The target is the regulatory chain of aspartate carbamoyltransferase from Salmonella agona, an enzyme of pyrimidine biosynthesis.

Target sequence: MTHDNKLQVEAIKCGTVIDHIPAQVGFKLLSLFKLTETDQRITIGLNLPSGEMGRKDLIKIENTFLTEEQVNQLALYAPQATVNRIDNYDVVGKSRPSLPERINNVLVCPNSNCISHAEPVSSSFAVKKRANDIALKCKYCEKEFSHYVVLAN

The binder is a nanobody (VHH), with this starting sequence: EVQLVESGGGVVQPGGSLRLSCAASGFTFVVLTMSWVRQAPGKGPEWVSSISGYDGSTHYADSVKGRFTISRDNSKNTLYLQMNSLRPEDTALYYCARESLSDFSLSYKSSQGTLVTVSS

A model of the two together, with the target as the first chain:
Amino acid sequence: MTHDNKLQVEAIKCGTVIDHIPAQVGFKLLSLFKLTETDQRITIGLNLPSGEMGRKDLIKIENTFLTEEQVNQLALYAPQATVNRIDNYDVVGKSRPSLPERINNVLVCPNSNCISHAEPVSSSFAVKKRANDIALKCKYCEKEFSHYVVLAN
Amino acid sequence: EVQLVESGGGVVQPGGSLRLSCAASGFTFVVLTMSWVRQAPGKGPEWVSSISGYDGSTHYADSVKGRFTISRDNSKNTLYLQMNSLRPEDTALYYCARESLSDFSLSYKSSQGTLVTVSS
Repeated sequence: MTHDNKLQVEAIKCGTVIDHIPAQVGFKLLSLFKLTETDQRITIGLNLPSGEMGRKDLIKIENTFLTEEQVNQLALYAPQATVNRIDNYDVVGKSRPSLPERINNVLVCPNSNCISHAEPVSSSFAVKKRANDIALKCKYCEKEFSHYVVLAN
Repeated sequence: EVQLVESGGGVVQPGGSLRLSCAASGFTFVVLTMSWVRQAPGKGPEWVSSISGYDGSTHYADSVKGRFTISRDNSKNTLYLQMNSLRPEDTALYYCARESLSDFSLSYKSSQGTLVTVSS
């Protein structure tokens, strides 16, 4: 009897695998980067076992590679994520996001009176790491929010 | 073709030491997290230790922490497990594992592994 008769697990030939996403965060990441607005196959694994995190989500994006900016934006919601570059069924690169100094176009300002809700402007937040959270300062209203309070749209 | 070949097992008395090796080929070893998994007779697989391909950080199961040391030599594509202060409950078939390309969990090939027996 061989162990090979188990269900074949589907790897991707080429593209990106984002691993170590906190459980329940995977759909938010898809929305932030509009990854479903592509012709390429996207596979999402939800609530998978993880030794380091207990549970994790995972995103596979065929034939697509993220820019450094896109990778680093992951640090806001998935600071321990690992971004794997796949070529010819092999991992040819691995990186972790680094928290950027600014996040544009992906967050909605929590201040309901901010002009960013009514004006045709792109959102922009200055990022500052603090001892227990990440501070996000809106470019337009200049109010500062904890990343725990700011929601992705 | 991915290959993982374990060696270095044997029979030792309690308190003894062994060093396991795993020769890897057929993939880009340096970028992958590598692990040791063991299976005692009649039991399910148990994760033992991992070493990251990204930054070399190491992690251990509580049952082996302080006694076992995982390491790797990327120039030889070889993973190691130094096992000290061995106990009878460490008796198991030890497998080398790499990250699965499907879900990046632990994956090990159907192989014989290397048998460690700790008995007086």

The site on the target consists mostly of beta strands, including the stretch from Asp90 to Ser95, along with nearby loop residues. Numbering runs sequentially along each chain and follows no antibody scheme. All structures and effects on binding described here are computed rather than measured. Each round edits the parent sequence, meaning the best design so far.

## Round 1: Positions 59 and 103

Q: The starting design has no reliable pose, so its contacts are unknown. By your best estimate, does changing histidine 59 to asparagine, beside the binder's CDR2 loop, and aspartate 103 to leucine, in CDR3, strengthen, weaken or preserve binding?

A: Weakens it, by this prediction. The variant cannot be placed reliably either, so no contact explains the result. The starting design remains the parent sequence.

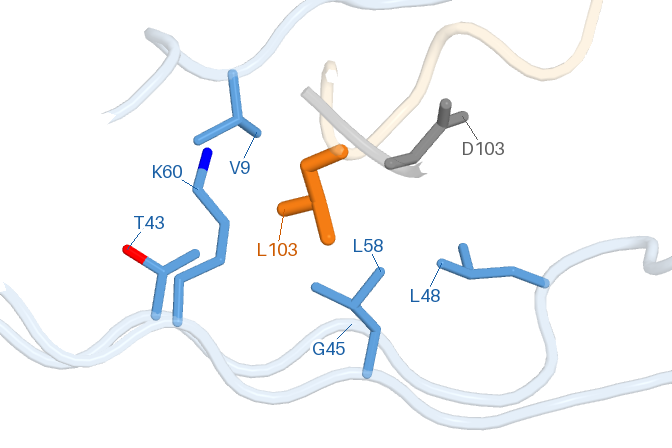
Aspartate 103 to leucine, with the old side chain gray, the new one orange and target residues, including Leu48, Leu58 and Lys60, blue. Throughout, dashed lines are the polar contacts of just the one model drawn; a bond that most other predictions lack is treated as absent in the text.

## Round 2: Positions 31 and 103

Q: With contacts still unknown, is valine 31 to glutamine, in CDR1, plus aspartate 103 to histidine an improvement over the parent sequence?

A: No, it is a predicted step backward. The pose remains too uncertain to suggest why, and both edits are dropped.

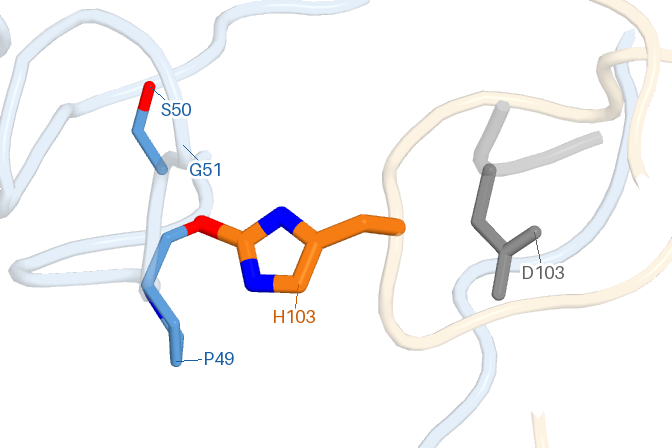
Aspartate 103 to histidine, with the old binder laid onto the new pose and target Pro49, Ser50 and Gly51 drawn.

## Round 3: Positions 54 and 103

Q: Is tyrosine 54 to isoleucine, in CDR2, with aspartate 103 to glycine an upgrade? Neither old residue has a known partner.

A: No, a predicted downgrade. Again there is no dependable structure to interpret, and the parent sequence stands.

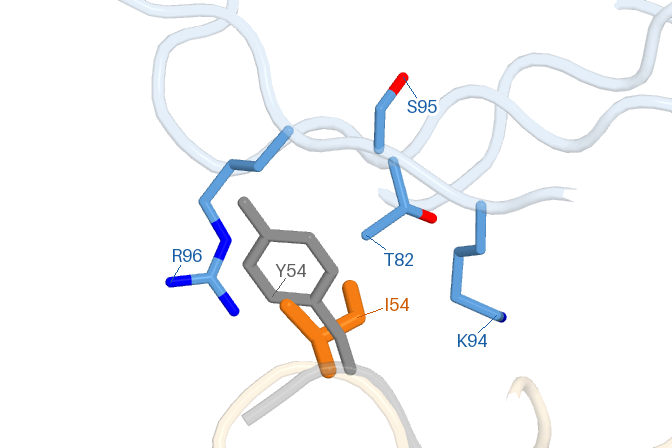
Tyrosine 54 to isoleucine, with target Lys94, Ser95 and Arg96.

## Round 4: Position 32

Q: Say we change leucine 32 to phenylalanine, at a CDR1 position with no established contacts. Gain, loss, or no real change in binding?

A: A large predicted gain. The binder now takes a well-defined pose, with its Phe32 resting against target Asp90 and Val91. A broad, flat ring probably covers this strand better than branched leucine does. The edit joins the parent sequence.

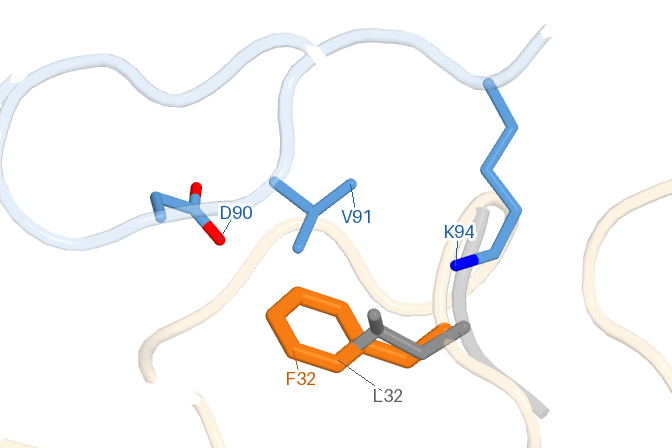
Leucine 32 to phenylalanine, with target Asp90, Val91 and Lys94.

## Round 5: Positions 100 and 102

Q: In CDR3, binder Ser100 grazes target Leu7, while Ser102 lies against it and makes a backbone hydrogen bond to target Lys60. Where does serine 100 to aspartate with serine 102 to glycine land relative to the parent sequence?

A: Far below it in the prediction. The defined pose is lost, and neither edit is kept. The added charge may be unwelcome, or glycine may loosen the loop.

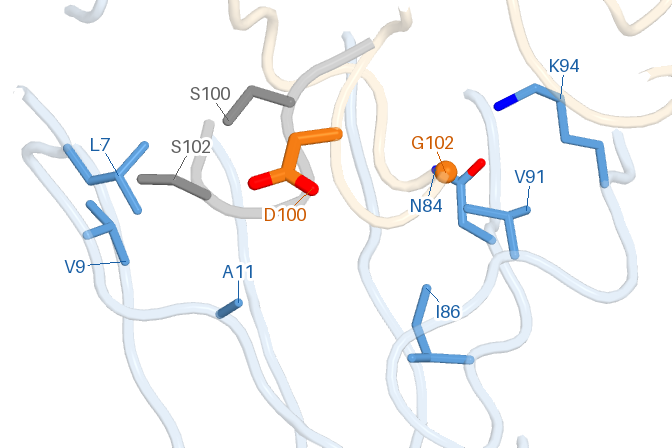
Serine 100 to aspartate and serine 102 to glycine, overlaid on the parent pose with target Leu7, Val9 and Lys94.

## Round 6: Positions 28 and 55

Q: Thr28, in the binder's CDR1, hydrogen-bonds to target Asp90 through backbone and side chain, while Asp55, in CDR2, has no steady partner. Would you estimate that threonine 28 to lysine with aspartate 55 to tryptophan strengthens, weakens or preserves binding?

A: Greatly weakens it, as computed. No clear pose emerges, and both edits are dropped. Although lysine complements aspartate in charge, it may be too long to replace threonine's close hydrogen bond. The bulky tryptophan could also be responsible.

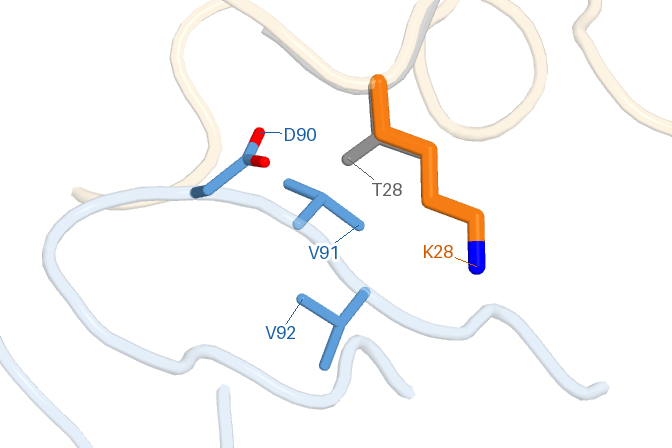
Threonine 28 to lysine, overlaid on the parent pose with target Asp90, Val91 and Val92.

## Round 7: Position 28

Q: Is threonine 28 to phenylalanine alone, at that same contact with target Asp90, an improvement over the parent sequence?

A: No, it is a long step backward in predicted binding. The pose becomes uncertain, so Thr28 stays. Phenylalanine has no hydroxyl to offer the carboxylate and needs much more room, which suggests that a small polar side chain suits this spot.

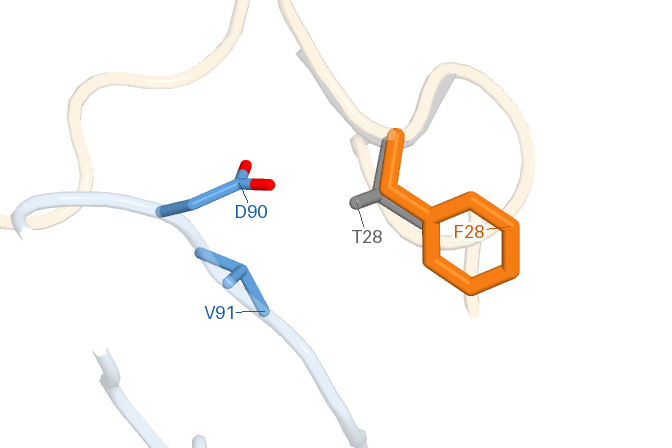
Threonine 28 to phenylalanine, overlaid on the parent pose with target Asp90 and Val91.

## Round 8: Positions 54 and 101

Q: Binder Tyr54 lies along target Lys94, Ser95 and Arg96, and Leu101, in CDR3, meets target Tyr89. Is tyrosine 54 to isoleucine with leucine 101 to phenylalanine an upgrade?

A: No, a steep predicted downgrade. The variant has no trustworthy pose and is set aside. Isoleucine may cover the long lysine and arginine side chains less well than a ring, or phenylalanine may crowd Tyr89.

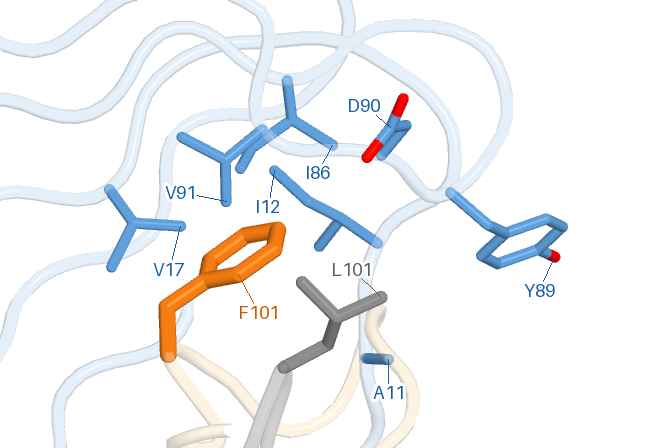
Leucine 101 to phenylalanine, overlaid on the parent pose with target Ile86, Tyr89 and Val91.

## Round 9: Positions 31 and 32

Q: Binder Val31 touches target Val91, and Phe32 touches target Asp90 and Val91. Say we change valine 31 to isoleucine and phenylalanine 32 to tyrosine. Gain, loss, or no real change?

A: A large predicted loss. The binder no longer settles into a clear position, and neither edit is kept. Both add a little bulk beside the same strand, but this pairing cannot show which is at fault.

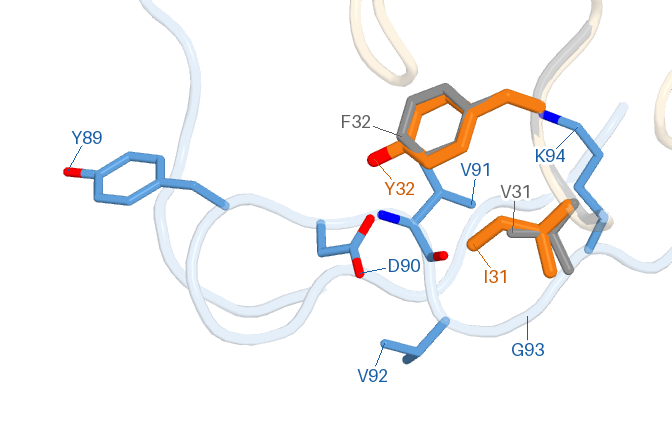
Valine 31 to isoleucine and phenylalanine 32 to tyrosine, overlaid on the parent pose with target Tyr89 through Lys94.

## Round 10: Positions 27 and 31

Q: In CDR1, Phe27 only brushes target Asp90, and Val31 rests on target Val91. Where does phenylalanine 27 to leucine with valine 31 to leucine land relative to the parent sequence?

A: Above it, as predicted, and both edits carry forward. Leu27 still only brushes Asp90, but Leu31 spans target Val91, Val92 and Gly93 and makes a backbone hydrogen bond to Lys94. Binder Phe32 loses its contact with Asp90. Leucine branches farther from the backbone than valine or isoleucine, which may help it reach along the strand, though neither edit is tested alone.

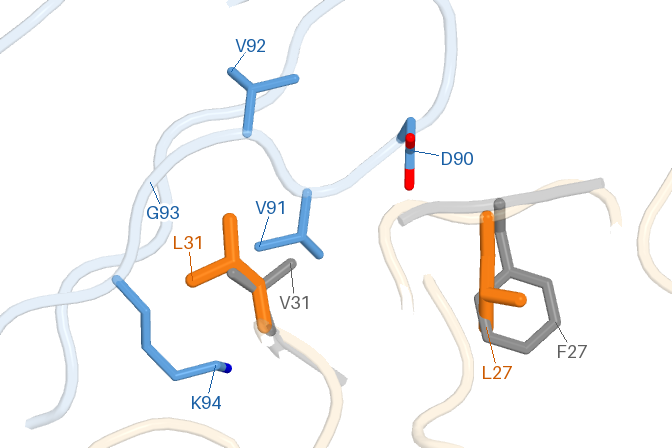
Phenylalanine 27 to leucine and valine 31 to leucine, with target Asp90 through Lys94.

## Round 11: Positions 32 and 101

Q: Binder Phe32 sits against target Val91, and Leu101 against target Tyr89. What is your best estimate: does phenylalanine 32 to isoleucine with leucine 101 to tryptophan strengthen, weaken or preserve binding?

A: Sharply weakens it, by this prediction. The pose is unresolved, and the parent sequence stands. Losing the ring at 32 plausibly hurts, given round 4, and tryptophan may be too large at 101.

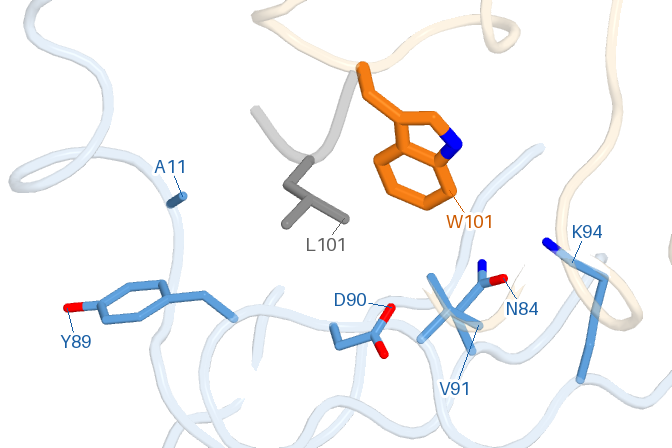
Leucine 101 to tryptophan, overlaid on the parent pose with target Tyr89, Asp90 and Val91.

## Round 12: Positions 32 and 54

Q: Binder Phe32 covers target Val91, and Tyr54 covers target Lys94 through Arg96. Is phenylalanine 32 to lysine with tyrosine 54 to tryptophan an improvement over the parent sequence?

A: No, it is a major predicted setback. No reliable contacts can be read, and both edits are dropped. Lysine would put a charge beside hydrophobic Val91, and tryptophan may not fit where tyrosine does.

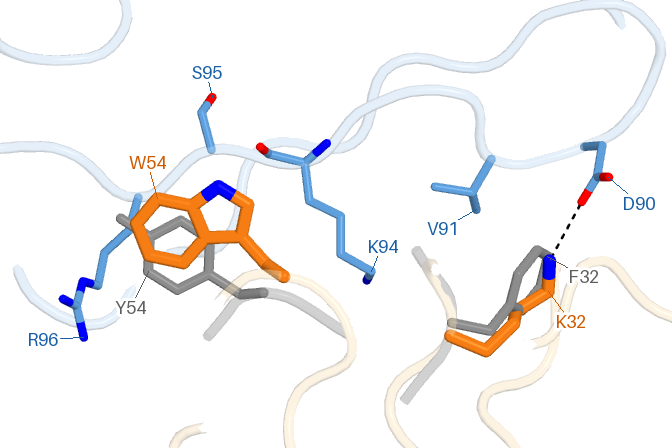
Phenylalanine 32 to lysine and tyrosine 54 to tryptophan, with target Asp90, Val91 and Lys94 through Arg96.

## Round 13: Positions 99 and 102

Q: Glu99, in CDR3, forms a salt bridge with target Lys94 but sits near the like charge of target Asp19. Binder Ser102 has its backbone hydrogen bond to target Lys60. Is glutamate 99 to tryptophan with serine 102 to tyrosine an upgrade?

A: No, a severe predicted downgrade. The variant lacks a convincing pose and is discarded. Any relief from repulsion is probably outweighed by losing the salt bridge or by crowding from the large rings.

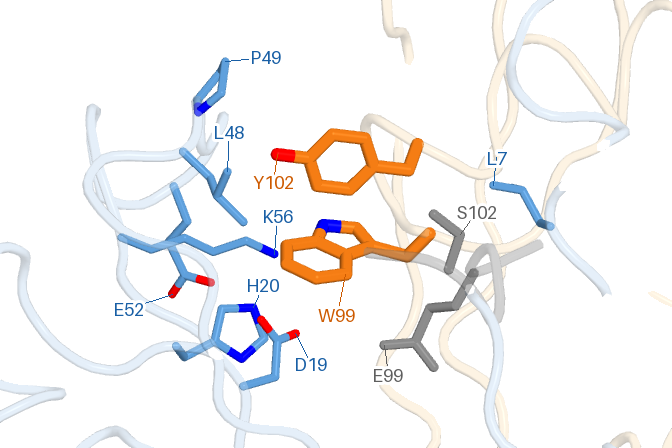
Glutamate 99 to tryptophan and serine 102 to tyrosine, overlaid on the parent pose with target Leu7, Asp19 and Lys56.

## Round 14: Positions 28 and 31

Q: Binder Thr28 hydrogen-bonds to target Asp90, and Leu31 contacts target Val91 through Lys94. Say we change threonine 28 to valine and leucine 31 to alanine. Gain, loss, or no real change?

A: A heavy predicted loss. The placement becomes doubtful, and neither edit is kept. Valine resembles threonine in shape but lacks its hydroxyl, so a missing hydrogen bond is a plausible cause. Alanine also offers less surface for packing.

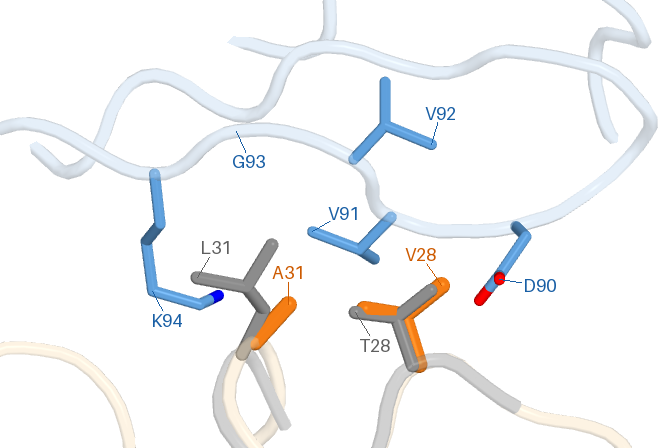
Threonine 28 to valine and leucine 31 to alanine, overlaid on the parent pose with target Asp90 through Lys94.

## Round 15: Positions 28 and 32

Q: Binder Thr28 bonds to target Asp90, and Phe32 leans on target Val91. Where does threonine 28 to serine with phenylalanine 32 to tyrosine land relative to the parent sequence?

A: Above it in the prediction, and both edits are kept. Ser28 preserves the hydrogen bonds to Asp90. Tyr32 still rests on Val91 and adds hydrogen bonds to Asp90 and the Val91 backbone. Elsewhere, binder Ser102 gains a hydrogen bond to the backbone of target Val9, and Leu31 loses touch with target Gly93.

The new hydroxyl at 32 may help, but it cannot take sole credit. Tyrosine also appears in round 9, so its value probably depends on neighbors such as positions 28 and 31.

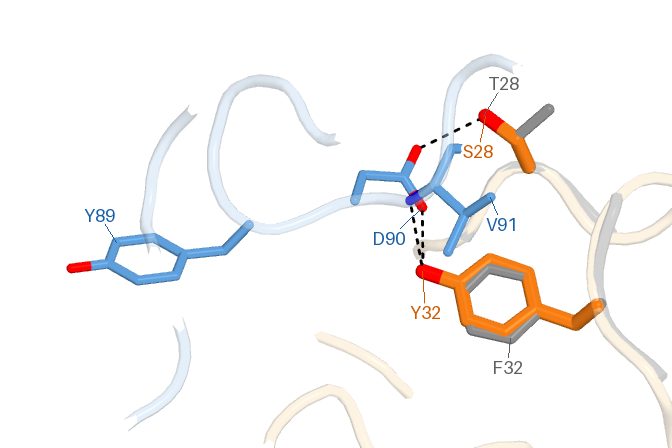
Threonine 28 to serine and phenylalanine 32 to tyrosine, with target Tyr89, Asp90 and Val91.

## Round 16: Position 31

Q: Binder Leu31 lies on target Val91 and Val92, with a backbone hydrogen bond to Lys94. Could you estimate whether leucine 31 to alanine strengthens, weakens or preserves binding?

A: Roughly preserves it, by this prediction, so the parent sequence keeps Leu31. Ala31 loses the hydrogen bond but touches both valines, which seems to be enough. This points toward Val28 as the main problem in round 14, although the parent sequence there is different.

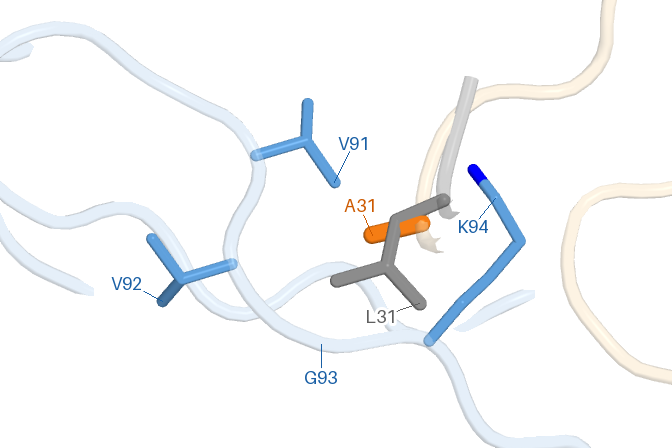
Leucine 31 to alanine, with target Val91 through Lys94.

## What this target wants

The best design comes from round 15 and is predicted to bind far better than the start. It carries Leu27, Ser28, Leu31 and Tyr32.

Final sequence: EVQLVESGGGVVQPGGSLRLSCAASGLSFVLYTMSWVRQAPGKGPEWVSSISGYDGSTHYADSVKGRFTISRDNSKNTLYLQMNSLRPEDTALYYCARESLSDFSLSYKSSQGTLVTVSS

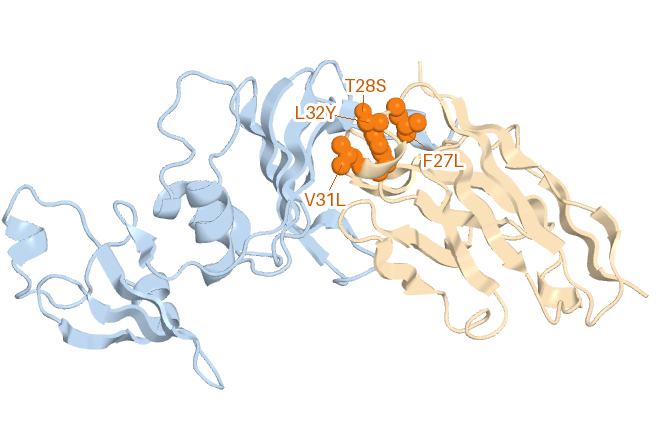
The final complex, with the target pale blue, the binder pale orange and side chains that differ from the start as orange spheres.

The predictions favor a CDR1 fitted to the target strand around Asp90 and Val91. The clearest preference is for an aromatic ring at binder position 32, either phenylalanine or, with suitable neighbors, tyrosine. Position 28 favors a small hydroxyl side chain, serine or threonine, facing Asp90. Position 31 accepts leucine or alanine against the target's valines.

The rest of the modelled interface pairs binder Tyr54 with target Lys94 through Arg96, Glu99 with target Lys94, Leu101 with target Tyr89, and Ser102 with target Val9 and Lys60. Binder Asp103 makes a backbone hydrogen bond to target Lys56. These positions are only edited in pairs, so their individual needs are less certain. Binder Phe104, never edited, nestles against target Val17, Asp19, Asn84 and Val91.

The predictions argue against removing the ring at 32 or the hydroxyl at 28 and, more tentatively, against replacing Tyr54 or putting large aromatics at 99, 101 and 102.